# Mutating a minibinder against a Colwelliaceae DUF1456 protein

Target, a DUF1456 domain-containing protein from Colwelliaceae: MINNDILRRVSNIFDLNDEKIRSVFALNQCTINAEQLVNFFKEKDDPAYQELLDVELASFLNGFIREKRGKKDGPQQEAELALNNNLIFNKLKIALSLKADEVLAIIELAELSLTKYELSALFRNANNKHYRKCSDEVLNAFLKGLTIQAKQ

Starting minibinder, 72 residues: GSFLDGTGIFKVKDDDDEPIEVKAYVELKKDENGKYVLAFYSKEKLSDSVIDEIDMDLQDYLYYNRPEYYNQ

The site was largely helical, with hydrophobic target residues (Ile65, Ile94, Phe123) set among basic ones (Arg69, Lys91, Lys93, Lys99, Lys116, Arg124). The binder laid helix 1 across this surface, while its strands reached target Lys99, Asp101 and Lys116 and its helix 2 met the target loop around Pro75.

All structures came from modelling, and every effect on binding was computed from them rather than measured. Each candidate was made from the best design so far and compared with it.

## Candidate 1: Q59D

Binder Gln59, in helix 1, only grazed target Phe123. Changing it to aspartate was predicted to be neutral, and the mutation was not kept. The candidate could not be placed reliably on the target, so its contacts offered no explanation.

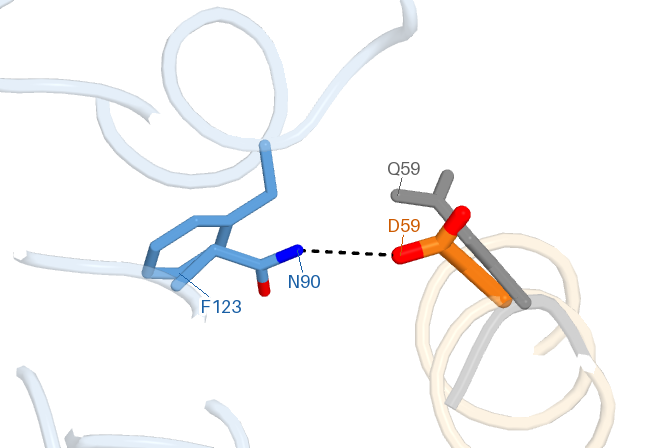
Q59D near target Asn90 and Phe123, with the old side chain gray, the new one orange and target residues blue. Dashes in these pictures mark polar contacts in a single prediction; the text counts only contacts that most of the models share.

## Candidate 2: D48K and N65Y

Both mutations lay in helix 1, where binder Asp48 had no lasting target contact and Asn65 brushed target Lys72. The pair was predicted to improve binding and was carried forward. Lys48 rested against target Tyr117, and Tyr65 lightly touched target Arg69 and Lys72. The lysine's long chain may have added useful packing, but neither mutation was tested alone.

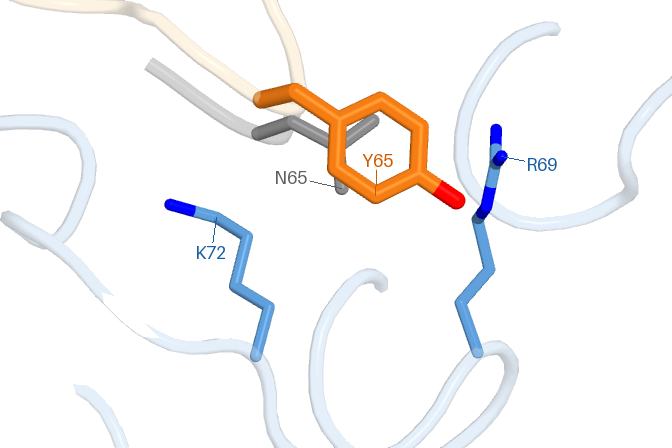
N65Y beside target Arg69 and Lys72.

## Candidate 3: D52A

Alanine replaced binder Asp52, a helix 1 residue that formed a salt bridge with target Arg124. The modelled interface improved greatly, making this the best design so far. Ala52 packed against target Lys116, and binder Glu53 and Met56 gained contacts with target Ala100 and Leu119, respectively. A small, helix-favoring side chain probably let the helix settle more snugly, outweighing the lost salt bridge.

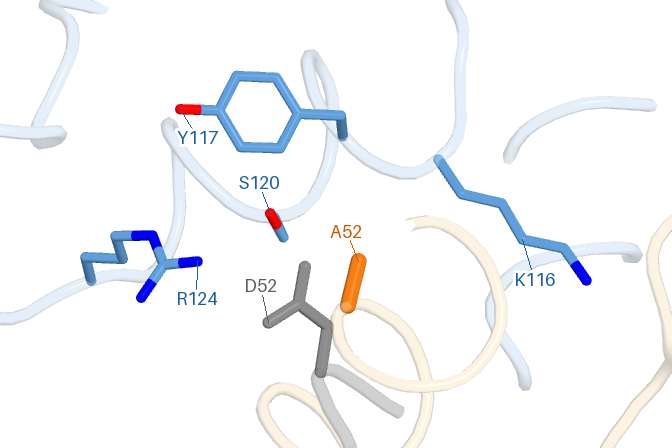
D52A among target Lys116, Tyr117, Ser120 and Arg124.

## Candidate 4: E68W

In helix 2, binder Glu68 lay against target Pro75. Tryptophan here brought a large predicted loss and was discarded. Although aromatic rings often stack well on proline, Trp68 hardly reached it, and contacts shifted along binder helix 1. The bulky ring may have disturbed the binder's seating.

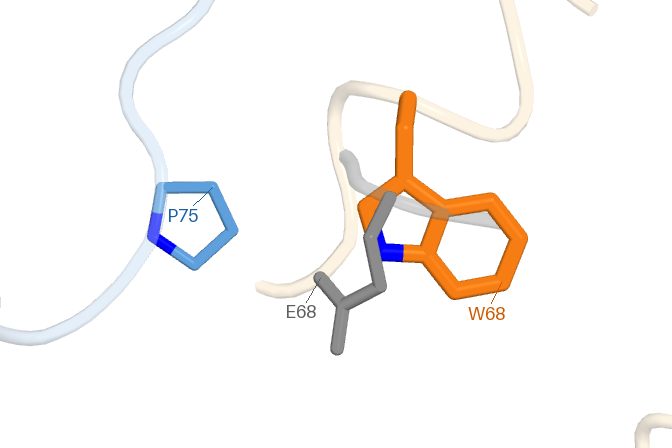
E68W next to target Pro75.

## Candidate 5: Q59D

Aspartate was tried again at binder Gln59, which was still only skimming target Phe123. The modelled interaction was essentially unchanged, so glutamine stayed. Asp59 formed a salt bridge with target Arg124, while binder Asn71 lost its hydrogen bond to target Asn125. The gain and loss may have offset each other.

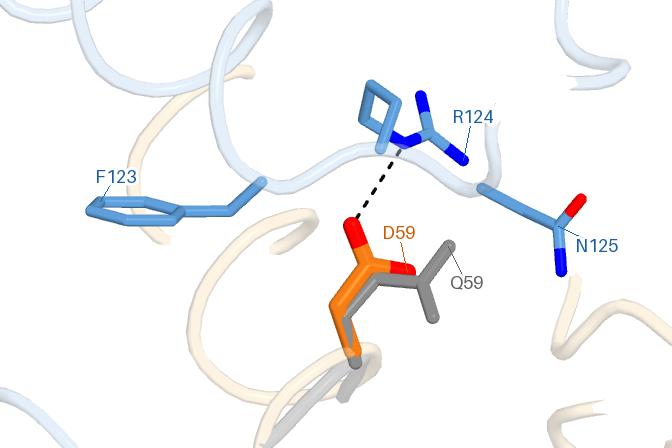
Q59D with target Phe123, Arg124 and Asn125.

## Candidate 6: D57M

Binder Asp57, in helix 1, was salt-bridged to target Lys99. Substituting methionine was predicted to impair binding, and aspartate was retained. Met57 found no stable partner, and the backbone hydrogen bond from binder Lys11 to target Lys99 also disappeared. The charge pair likely helped hold this part of the interface together.

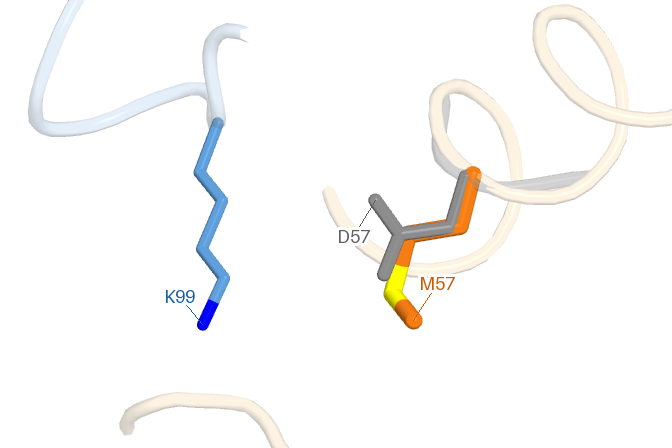
D57M beside target Lys99.

## Candidate 7: A52Y

Binder Ala52, nestled against target Lys116, became tyrosine. The mutation was predicted to be strongly deleterious and was dropped. No dependable pose emerged. With alanine outperforming both aspartate and tyrosine, the simplest inference was that this position had little room.

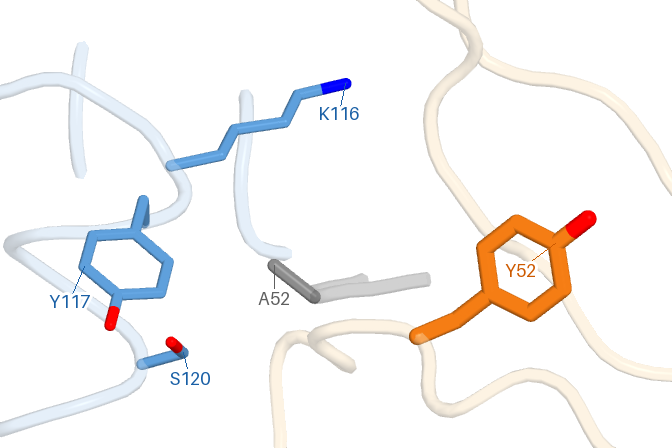
A52Y laid onto the earlier design's pose, near target Lys116, Tyr117 and Ser120.

## Candidate 8: K35Q

On strand 3, binder Lys35 made glancing contact with target Asn125 and Asn127. Glutamine left predicted binding about the same and was not adopted. Gln35 packed against target Asn125, and binder Asn33 against target Asn127, but these peripheral contacts apparently added little.

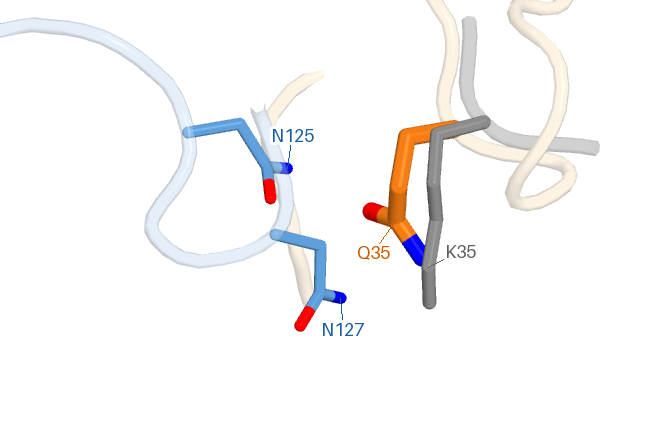
K35Q near target Asn125 and Asn127.

## Candidate 9: N71T

Threonine replaced binder Asn71, which hydrogen-bonded from helix 2 to target Asn125. The modelled interface deteriorated sharply, and asparagine stayed. Thr71 had no persistent target contact. The missing bond alone did not explain the result, since candidate 5 had lost it without harm; a beta-branched residue may also have suited the helix poorly.

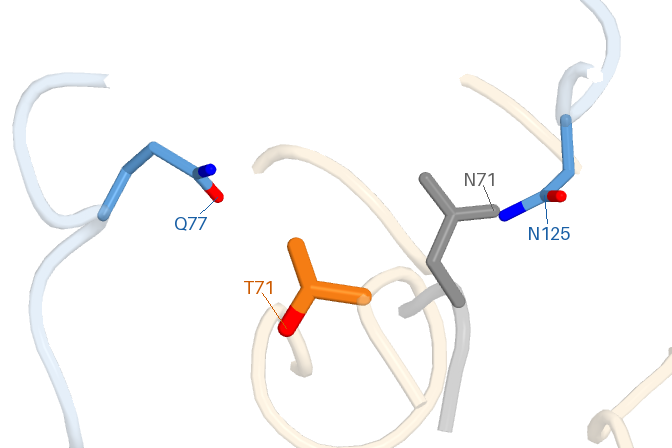
N71T with target Gln77 and Asn125.

## Candidate 10: Y63G

Binder Tyr63, in helix 1, packed against target Gln77 and Ile94 and hydrogen-bonded to target Lys91. With glycine in its place, the modelled interaction got much weaker, and the candidate was set aside. Its pose was uncertain. Removing the ring presumably left a gap at the interface, and glycine also tends to loosen helices.

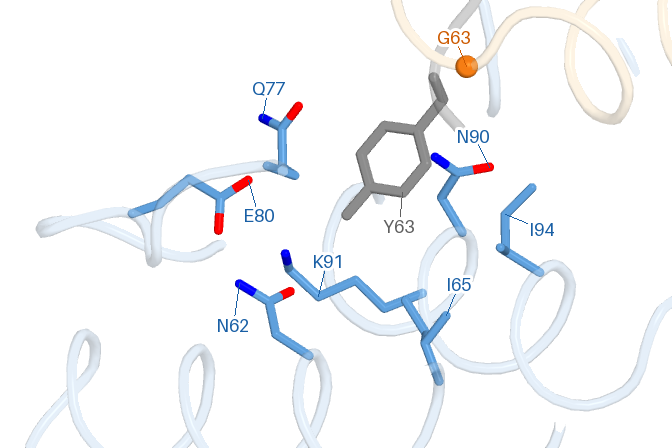
Y63G laid onto the earlier design's pose, with target Gln77, Lys91, Ile94 and their neighbors.

## Candidate 11: D60Q

From helix 1, binder Asp60 formed a salt bridge with target Lys93 and touched target Ile94. Glutamine gave a predicted loss and was rejected. Gln60 still met both residues, but with a hydrogen bond in place of the salt bridge. New hydrogen bonds elsewhere did not compensate, suggesting that the negative charge mattered.

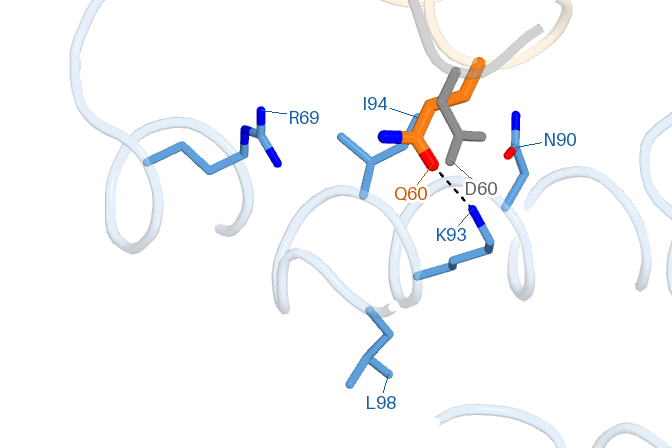
D60Q among target Arg69, Asn90, Lys93, Ile94 and Leu98.

## Candidate 12: S49D

Near the start of helix 1, binder Ser49 just reached target Lys116. Aspartate here was predicted to be beneficial, and this candidate became the best design so far. Asp49 packed against target Lys116 and hydrogen-bonded to the backbone of target Tyr117, a residue that binder Lys48 now touched again. The carboxylate plausibly secured this end of the helix beside a positive patch.

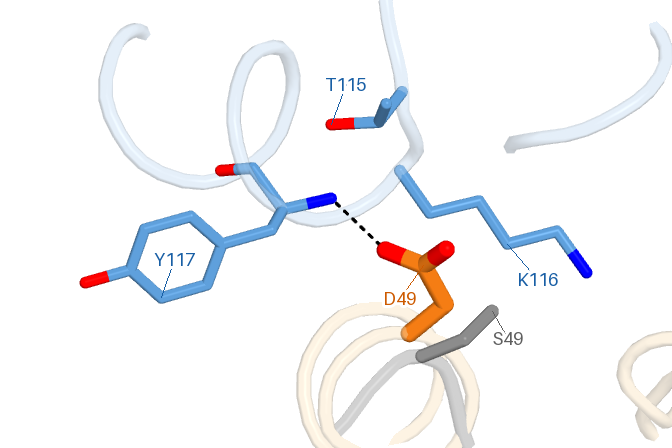
S49D beside target Thr115, Lys116 and Tyr117.

## Candidate 13: D49L

Leucine then replaced binder Asp49, with its contacts to target Lys116 and the Tyr117 backbone. The predicted loss was large, so aspartate remained. The binder's placement was too uncertain to interpret. Unlike serine or aspartate, leucine has no side-chain group for hydrogen bonding, which probably made it a poor match for this polar spot.

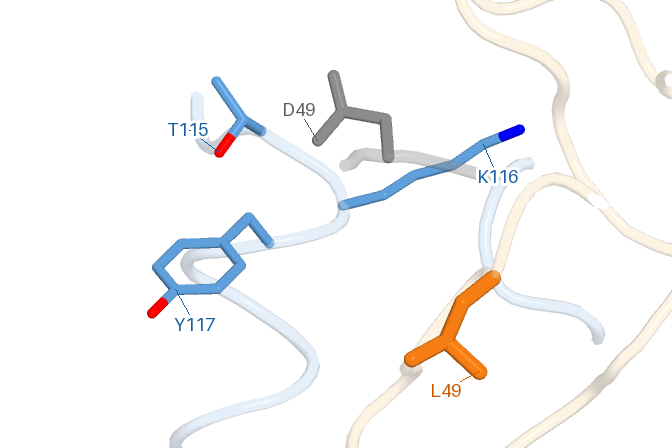
D49L laid onto the earlier design's pose, near target Thr115, Lys116 and Tyr117.

## Candidate 14: K35P and P67D

Binder Lys35, on strand 3, brushed target Asn125 and Asn127, while binder Pro67, in helix 2, rested on target Pro75, Gln76 and Gln77. Mutating them to proline and aspartate, respectively, was predicted to impair binding severely, and neither was kept. Pro35 held no target contact. Asp67 met target Asp73 and hydrogen-bonded to the backbone of target Gly74, and binder strand 1 lost contacts. Proline may have distorted strand 3, or aspartate may have fitted the target loop poorly; the effects could not be separated.

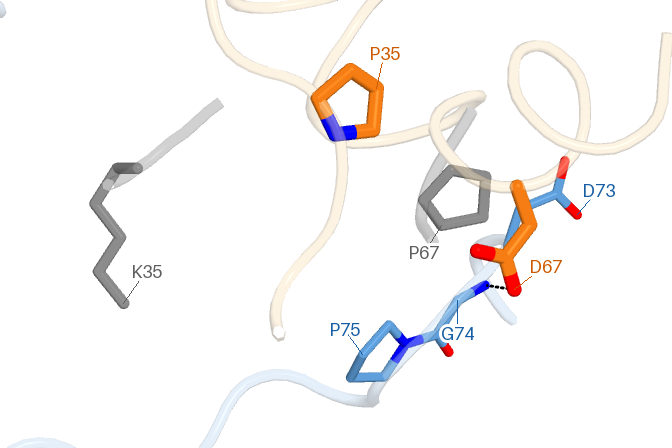
P67D and K35P, with the old binder laid onto the new pose and target Asp73, Gly74 and Pro75 drawn.

## Candidate 15: K13T

On strand 1, binder Lys13 made a salt bridge with target Asp101 and a backbone hydrogen bond to target Lys116. Threonine was predicted to be neutral and was not carried forward. Thr13 preserved the backbone bond and added hydrogen bonds to both residues, which seemed a fair exchange for the charge pair.

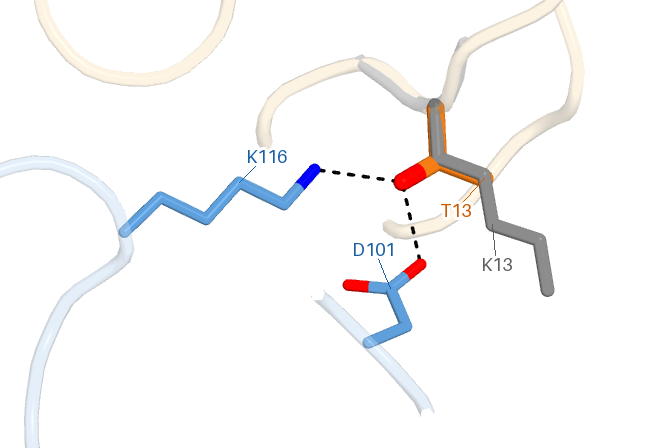
K13T with target Asp101 and Lys116.

## Candidate 16: Q59D

In the best design so far, binder Gln59 hydrogen-bonded to the backbone of target Phe123. When aspartate replaced it, the modelled interaction got weaker, and glutamine was retained. Asp59 again paired with target Arg124, while binder Pro67 lost contact with target Gln76. The previously neutral mutation may have become costly because there was now a hydrogen bond to lose.

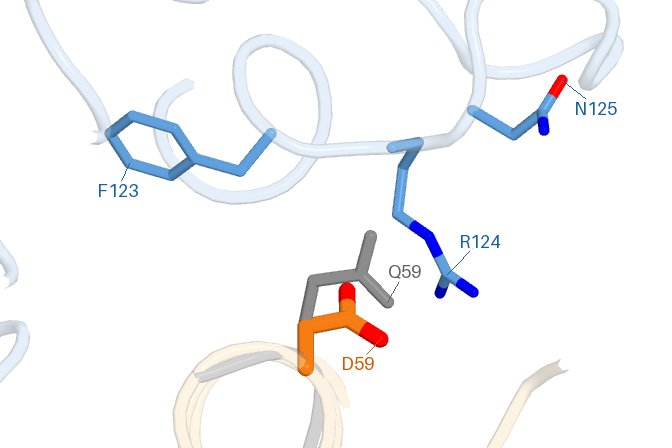
Q59D near target Phe123, Arg124 and Asn125.

## Candidate 17: Y63R

Arginine replaced binder Tyr63, which contacted target Gln77, Lys91 and Ile94. The modelled interface deteriorated, and the mutation was dropped. Arg63 still packed against target Ile94 and hydrogen-bonded to target Asn90, but no longer to target Lys91. Its long chain probably replaced part of the ring's packing, consistent with a milder predicted loss than glycine gave.

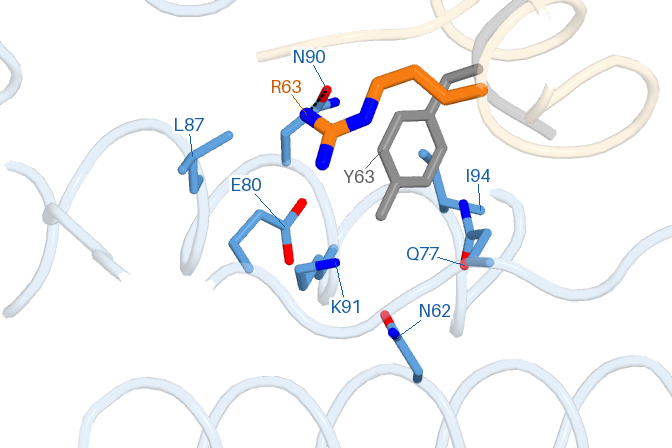
Y63R among target residues including Gln77, Asn90, Lys91 and Ile94.

## Candidate 18: E53Q

Binder Glu53, in helix 1, formed salt bridges with target Lys99 and Lys116 and touched target Ala100, but also sat near the negative target Asp101. Glutamine produced no clear predicted change and was not kept. Gln53 retained only the packing against target Lys116. Relief of charge repulsion may have balanced the lost salt bridges.

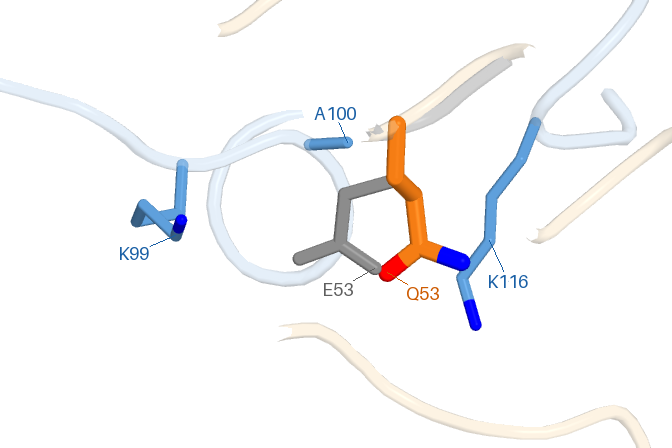
E53Q beside target Lys99, Ala100 and Lys116.

## The final design

Candidate 12 was the best overall. It carried D48K, S49D, D52A and N65Y and showed a large predicted gain over the start.

Final sequence: GSFLDGTGIFKVKDDDDEPIEVKAYVELKKDENGKYVLAFYSKEKLSKDVIAEIDMDLQDYLYYYRPEYYNQ

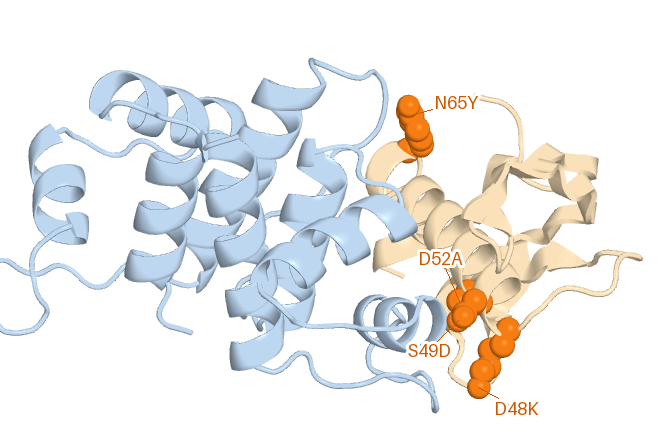
The final complex, with the target pale blue, the binder pale orange and side chains that differ from the start as orange spheres.

## What this target wants from a binder

The predictions favored an interface carried by binder helix 1. Met56, never mutated, packed among target Ala100, Leu119 and Phe123, while Tyr63 and Tyr64 covered target Ile94. At binder position 63, tyrosine's ring and hydroxyl did better than arginine and far better than glycine.

Around this core, the models preferred small alanine at binder position 52 and aspartates at 49, 57 and 60, facing target Lys116, Lys99 and Lys93, respectively. They also favored keeping binder Gln59, Glu68 and Asn71. Binder Lys48 and Tyr65 were supported only as a pair, and positions 13, 35 and 53 tolerated the polar substitutions tried.

The predictions argued against bulky aromatics at binder positions 52 and 68, hydrophobic replacements at 49 and 57, and K35P combined with P67D. Salt bridges were not automatically useful on this basic surface: acids at binder positions 52 and 59 could both reach target Arg124, yet the models ultimately preferred uncharged residues at both.